Designing a minibinder for a Bacteroidaceae pyrophosphokinase

The target is 2-amino-4-hydroxy-6-hydroxymethyldihydropteridine pyrophosphokinase, an enzyme of folate synthesis, from Bacteroidaceae.

Target sequence: MIYTISIGSNKHRKDNLALARRRLSELFPDICFSVEEETEPLFLHHSYLFSNQVARFVSDCQAKEIISLLKAIEREAGRTAEEKKQEIVRLDIDLLSCDSVIYKPEDLKRDYIVRGLKQLSPDNCG

The site spans two helical stretches, Arg22 to Leu27 and Glu65 to Glu76, and loops bearing Phe28, Pro29, Asp30, Asp60 and Cys61. An 83-residue minibinder meets it with two helices.

Starting binder: SSLERLPRFIRRHARLVRAFVREAAAGDPEGERRRRRLRRLIREYVRRLVRLYLRAAEEGGELSDADFRELERFLREAAEVVA

Predicted starting complex, target first:
Amino acid sequence: MIYTISIGSNKHRKDNLALARRRLSELFPDICFSVEEETEPLFLHHSYLFSNQVARFVSDCQAKEIISLLKAIEREAGRTAEEKKQEIVRLDIDLLSCDSVIYKPEDLKRDYIVRGLKQLSPDNCG
Amino acid sequence: SSLERLPRFIRRHARLVRAFVREAAAGDPEGERRRRRLRRLIREYVRRLVRLYLRAAEEGGELSDADFRELERFLREAAEVVA
Repeated sequence: MIYTISIGSNKHRKDNLALARRRLSELFPDICFSVEEETEPLFLHHSYLFSNQVARFVSDCQAKEIISLLKAIEREAGRTAEEKKQEIVRLDIDLLSCDSVIYKPEDLKRDYIVRGLKQLSPDNCG
Repeated sequence: SSLERLPRFIRRHARLVRAFVREAAAGDPEGERRRRRLRRLIREYVRRLVRLYLRAAEEGGELSDADFRELERFLREAAEVVA
């Protein structure tokens, strides 16, 4: 199965994206990452800048195992109740697709997702 | 021996596993049976890693020496395919 995921952070962005990249690379040695991009979130009360990446990897794991793994990695970054109220996101990692199954159709409309997925097409990913 | 042991194991073998991935991705028609076998071994190794990671993340779960011996077995089998 071919998986695509998004990775985002608006707090300690460099360190938290590096945490995600390290864990995912340790577990999925064929993983490819798009170039990290900075974006402004349109749907939050606060205008915190995000750093974002998209990634693609191949795994025989079931989608629910992948989702559980992504949540476990998010928990390593931590988040307090105060941070949640302030819309602080240390790390969000979302499952976008598994082969032809789309999990986050609204996210696929975002420019940085579109650009990231194009970088990861079979013709471009090495 | 806990959550730190698995990341250390993975880091110790990371260069080797990346070499296996590169070998499995080679596109020439010769050795395709060997590359298919190598790809299967890599997928089994990754699948086992994910399961161990999830177990270790649960309430401070513990991993045994047998778990790491199984990971080492996959790596040895892959090395034999490449050799």

However plausible they look, the structures and binding effects described here are computed, not measured. Each variant is compared with the parent sequence, the best design up to that point, and only a substitution that improves on it is carried forward.

1. What does R43I do in the binder's second helix? It is predicted to destabilize the complex greatly. Arg43 lies against the target's Asp60 and forms a salt bridge with it, whereas the isoleucine variant has no reliable modelled placement. A short hydrocarbon side chain is probably a poor partner for this acidic loop.

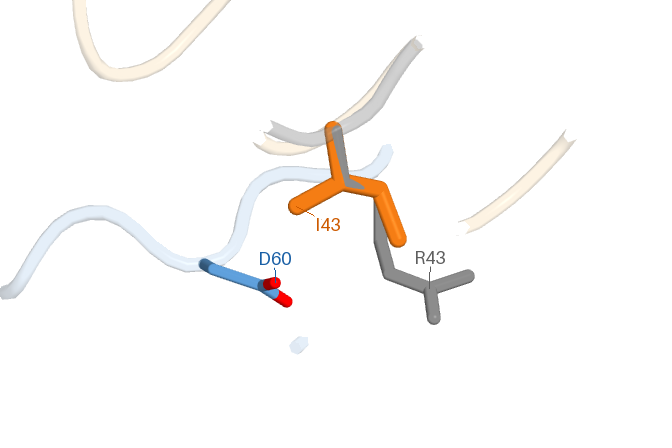
R43I, overlaid on the parent's pose, is shown by Asp60, with the old side chain gray, the new one orange and target residues blue. In every panel, a dashed line is a polar contact in that particular model; only those that persist from model to model count as bonds in the text.

2. How does Y53N, further along that helix, fare? Predicted stability is essentially unchanged. Tyr53 rests on the target's Arg23 and Leu69 and hydrogen-bonds to Glu76, while the smaller asparagine only grazes Arg23, Leu27 and Leu69. The ring and its hydrogen bond seem dispensable here, but with no gain, tyrosine stays.

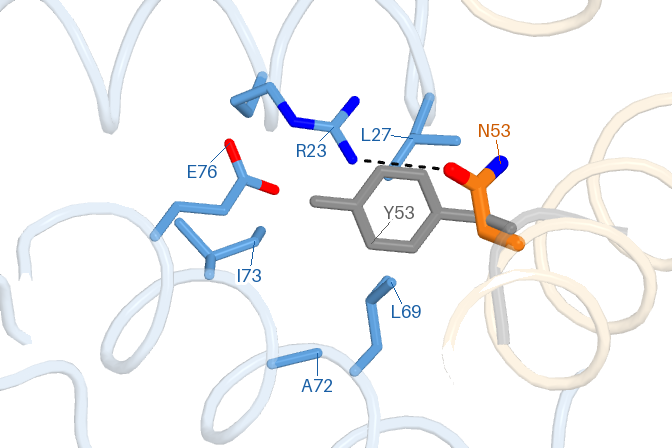
Y53N is shown with the target's Arg23, Leu27, Leu69 and Glu76.

3. What follows from A57V, at the end of the second helix? This substitution is predicted to stabilize the complex and joins the parent sequence. Both side chains merely brush the target's Ala72. Elsewhere, binder Glu58 gains a salt bridge to Arg75, while the Arg43 bridge to Asp60 and the Tyr53 hydrogen bond to Glu76 disappear. These mixed changes do not clearly explain the gain.

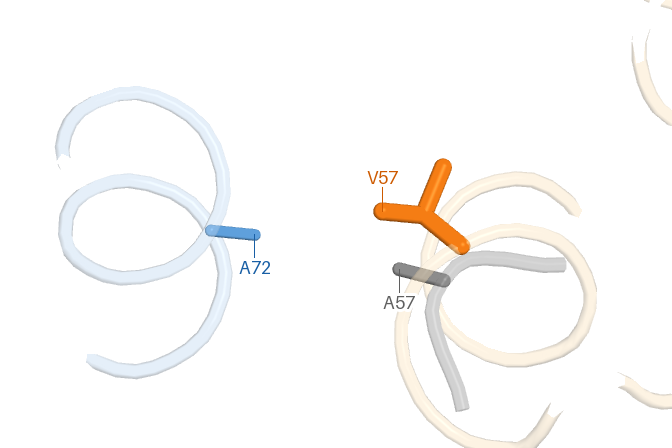
A57V is shown beside the target's Ala72.

4. Does L49I, in the second helix, make a difference? A less stable complex is predicted. Leu49 lightly touches the target's Glu26 and Leu27, and isoleucine only Leu27. Binder Arg47 also loses the contact with Asp60 that it makes in the current parent. A small shift of the helix may be responsible, though the evidence is thin.

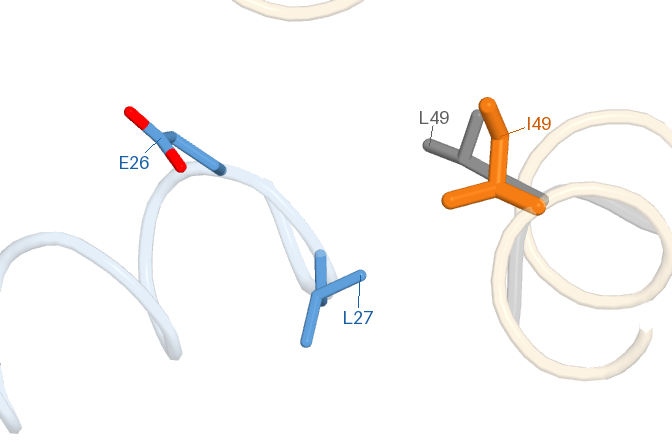
L49I is shown with the target's Glu26 and Leu27.

5. What happens with V50L, one position along? The prediction is a severe destabilization. Val50 nestles among the target's Phe28, Cys61 and Leu69, and with leucine no dependable bound arrangement emerges. Both residues are hydrophobic, so the likely problem is fit: this nonpolar patch seems to lack room for a longer side chain.

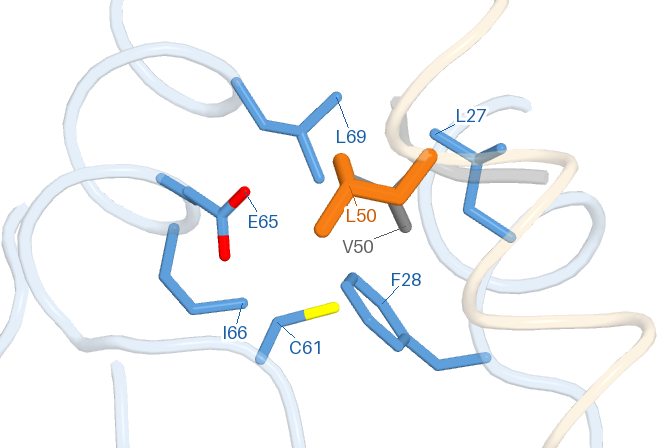
V50L is shown among target residues including Phe28, Cys61 and Leu69.

6. How does the second helix respond to R47W? The change is predicted to destabilize the complex. Arg47 lies against the target's Asp60 and Cys61, while tryptophan keeps only Cys61, although binder Arg43 regains its salt bridge to Asp60. A broad, rigid ring may follow this loop less well than a flexible polar chain.

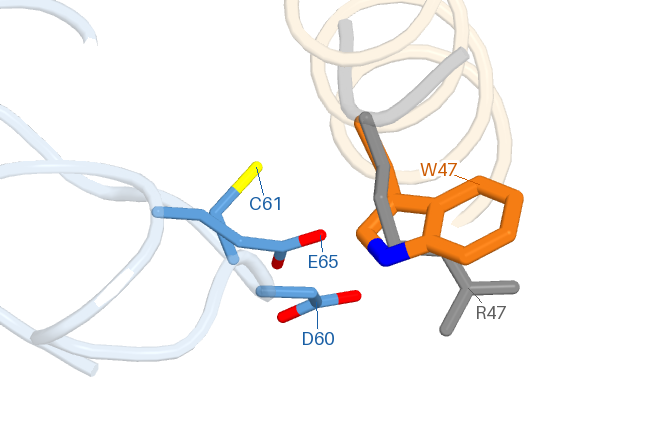
R47W is shown with the target's Asp60, Cys61 and Glu65.

7. What comes of L54I, late in the second helix? Predicted stability falls. Either isomer sits against the target's Ser68 and Leu69. Around it, binder Tyr53 gains contacts with Ala72 and Ile73 and Arg43 bridges to Asp60 again, but Val21 leaves Asp30. Branching nearer the backbone may tilt the binder, though the contacts do not settle the cause.

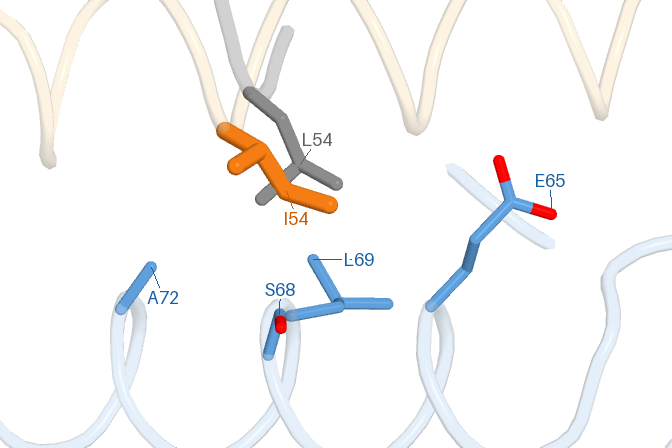
L54I is shown with the target's Glu65, Ser68, Leu69 and Ala72.

8. What is the effect of R47E, a charge reversal? It is predicted to destabilize the complex sharply. The arginine's contacts with the target's Asp60 and Cys61 give way to a model with no trustworthy binding position. Glutamate would bring negative charge close to Asp60, so repulsion is a reasonable inference.

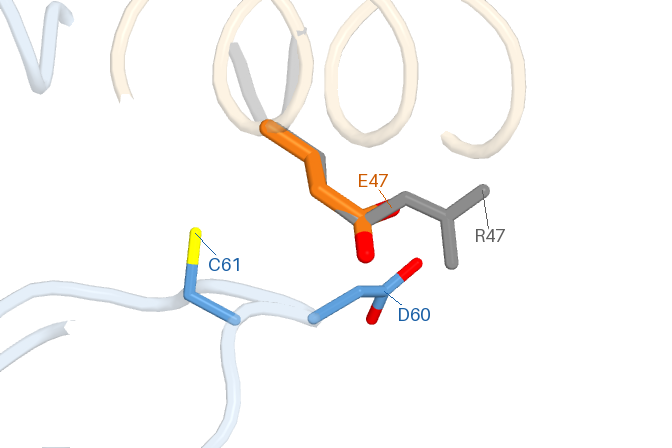
R47E is overlaid on the parent's pose, next to the target's Asp60 and Cys61.

9. And what of R47Q, an uncharged replacement? The complex is predicted to be about as stable as before. Glutamine preserves the contacts with the target's Asp60 and Cys61 and adds a hydrogen bond to the Asp60 backbone, while binder Arg43 recovers its salt bridge. Position 47 apparently needs no positive charge if the side chain is long, flexible and polar. The parent sequence keeps arginine.

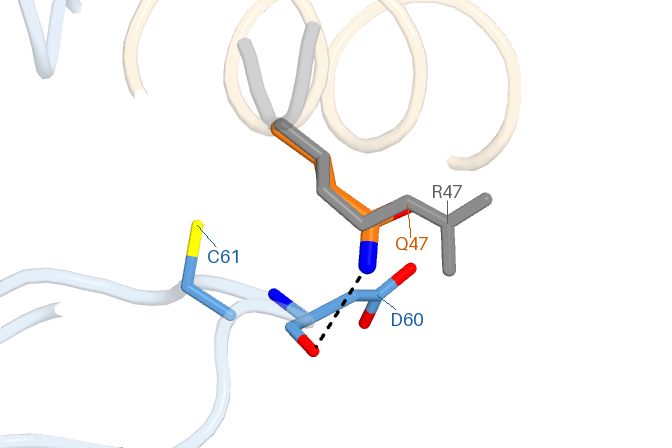
R47Q is shown with the target's Asp60 and Cys61.

10. What does V46L do, one helical turn from Val50? A large loss of stability is predicted. Val46 fits against the target's Phe28 and Pro29, but the leucine variant cannot be placed with confidence. As at position 50, a longer side chain probably pushes the helix away from a closely fitting surface.

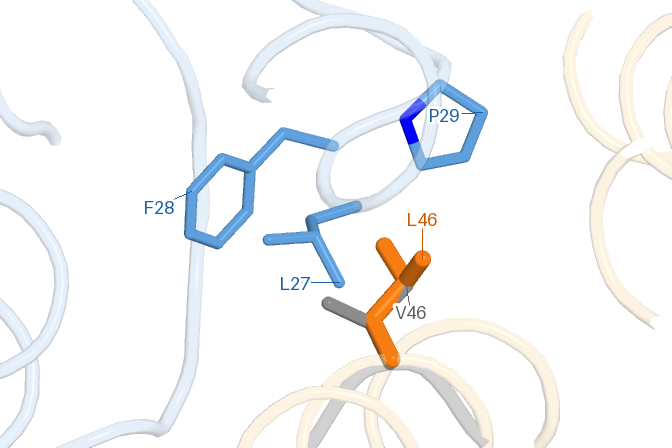
V46L is overlaid on the parent's pose, by the target's Leu27, Phe28 and Pro29.

11. How does V21I fare in the binder's first helix? It is predicted to destabilize the complex. Isoleucine covers the target's Pro29 and Asp30 just as valine does. The binder trades its Glu58 salt bridge with Arg75 for one between Arg43 and Asp60. The extra carbon finds no new partner, and the reason for the decline is unclear.

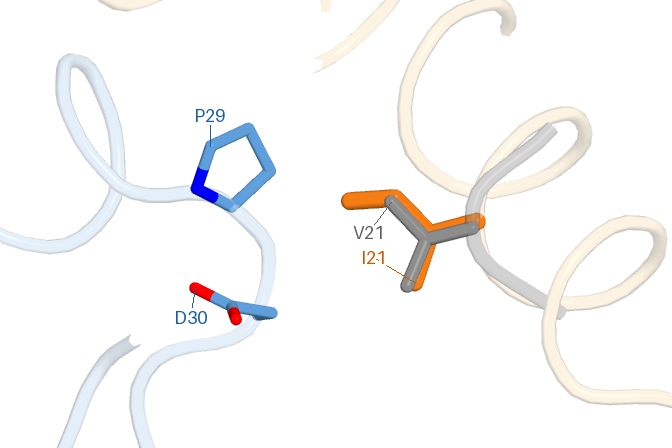
V21I is shown with the target's Pro29 and Asp30.

12. What about L49V, in the second helix? It leaves predicted stability much the same and is not kept. Like isoleucine earlier, valine gives up the faint contact with the target's Glu26 and still skims Leu27. Neither that loss nor branching near the backbone can alone explain the isoleucine result, since valine shares both.

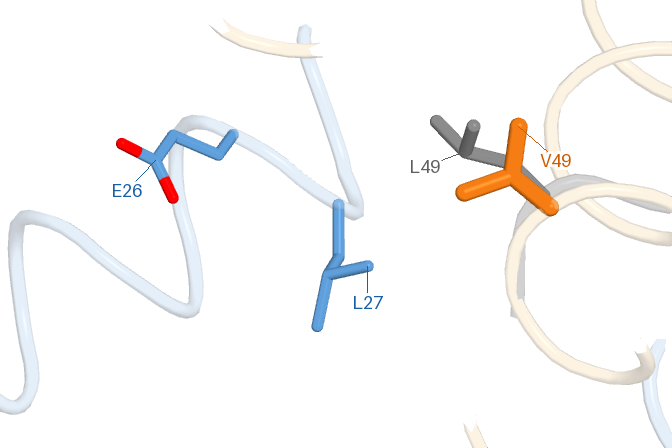
L49V is shown with the target's Glu26 and Leu27.

13. Where does R47V lead? The complex is predicted to be far less stable. Arginine reaches the target's Asp60 and Cys61, whereas the valine variant yields no convincing placement. Valine is short and cannot hydrogen-bond through its side chain, which fits the idea that this position needs reach and polarity without negative charge.

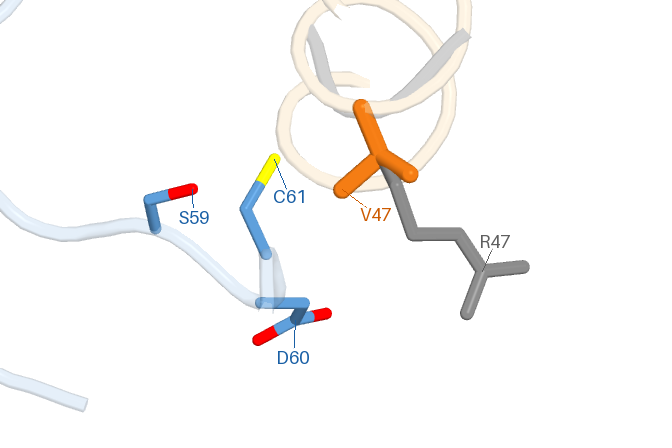
R47V is overlaid on the parent's pose, near the target's Ser59, Asp60 and Cys61.

14. Does E58D, in the loop after the second helix, matter? No appreciable change in stability is predicted, so glutamate remains. The shorter aspartate still forms a salt bridge with the target's Arg75, and binder Arg43 pairs with Asp60 again. Either acid seems able to reach its partner from this loop.

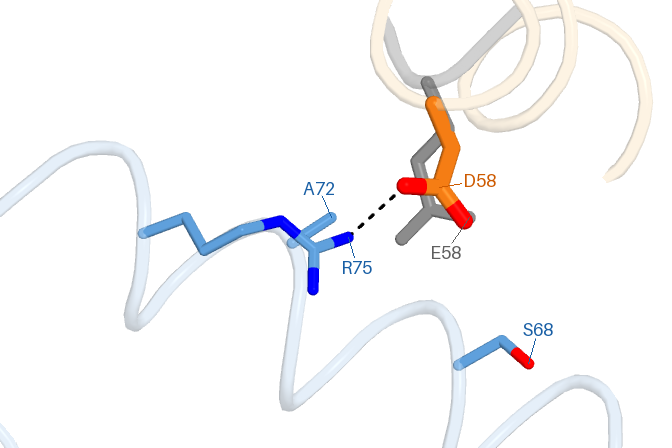
E58D is shown with the target's Ser68, Ala72 and Arg75.

15. What results from A14L, in the first helix? A more stable complex is predicted, and the substitution is carried forward. Ala14 has no consistent contact with the target, but leucine reaches Glu26, probably covering the nonpolar part of its side chain. The gain comes despite the loss of the salt bridge between binder Glu58 and Arg75.

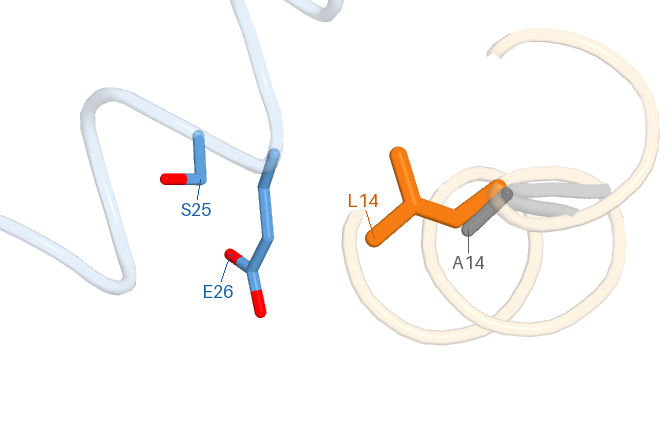
A14L is shown with the target's Ser25 and Glu26.

16. What does P7R do, early in the first helix? It is predicted to stabilize the complex and enters the parent sequence. Pro7 makes no lasting target contact, while arginine forms a salt bridge with the target's Glu76 and lies along Arg23. The new contacts apparently outweigh having two positive charges close together. Removing proline may also steady the helix.

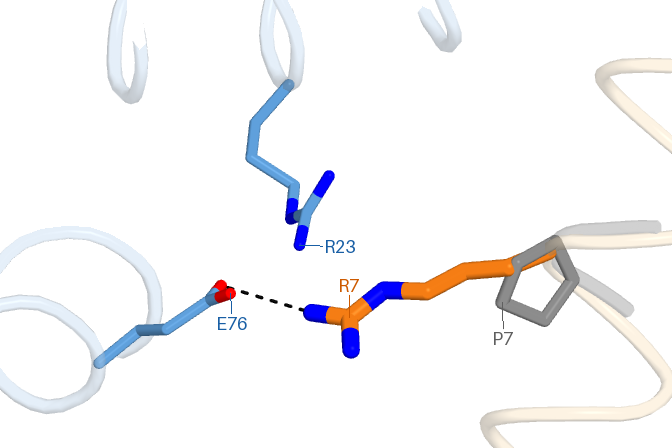
P7R is shown with the target's Arg23 and Glu76.

17. How does V50F play out in the second helix? It is predicted to destabilize the complex severely. Phenylalanine keeps valine's contacts with the target's Phe28, Cys61 and Leu69 and adds Glu65 and Ile66, and binder Leu49 settles onto Leu27. However, binder Val46 comes off Phe28, and Arg47 off Asp60 and Cys61. The ring seems to lever its neighbours away, matching the size limit suggested by leucine.

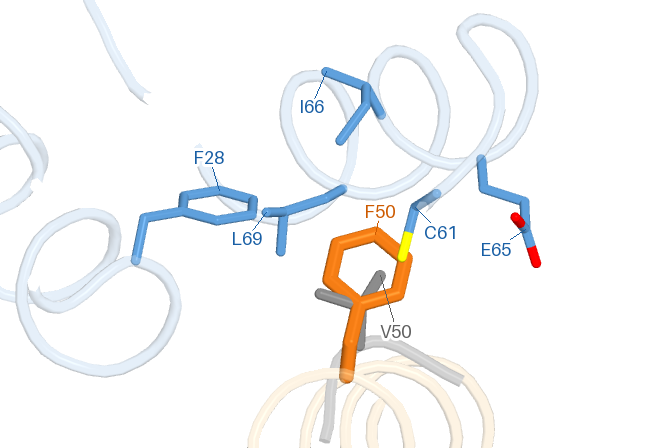
V50F is shown with the target's Phe28, Cys61, Glu65, Ile66 and Leu69.

The best design combines A57V, A14L and P7R, and is predicted to form a much more stable complex than the starting binder, with a confidently modelled interface.

Final binder: SSLERLRRFIRRHLRLVRAFVREAAAGDPEGERRRRRLRRLIREYVRRLVRLYLRAVEEGGELSDADFRELERFLREAAEVVA

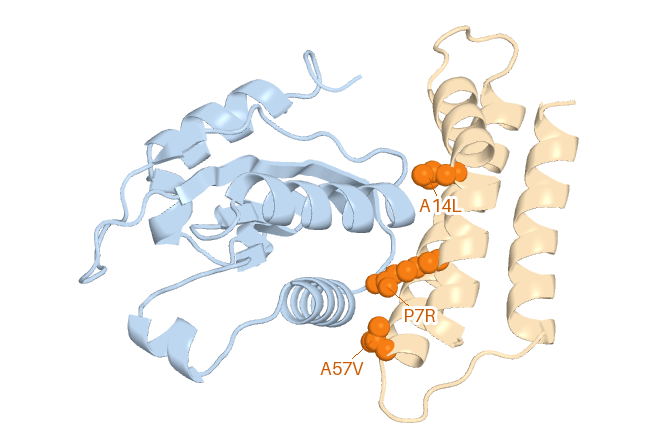
The final complex is shown with the target pale blue, the binder pale orange and the side chains that differ from the start as orange spheres.

What does this target want from a binder? The predictions favor a compact hydrophobic centre, with binder Val46 and Val50 against the target's Phe28, Pro29, Cys61 and Leu69, and Leu54 against Ser68 and Leu69. Beside the target's Asp60, they favor arginine at binder position 43 and arginine or glutamine at 47. On the binder's first helix, Val17 and Val21 cover Pro29, Ile10 and Leu14 lie on Glu26, and Arg7 pairs with Glu76. Valine is preferred to alanine at 57, while asparagine at 53, valine at 49 and aspartate at 58 are tolerated.

The predictions argue against enlarging Val46 or Val50, against an acidic, short nonpolar or bulky aromatic residue at 47, and against isoleucine at 21, 43, 49 or 54. The modelled gains all come from positions that had little or no contact with the target, so the favored approach is to preserve the close-fitting centre and build out at its edges.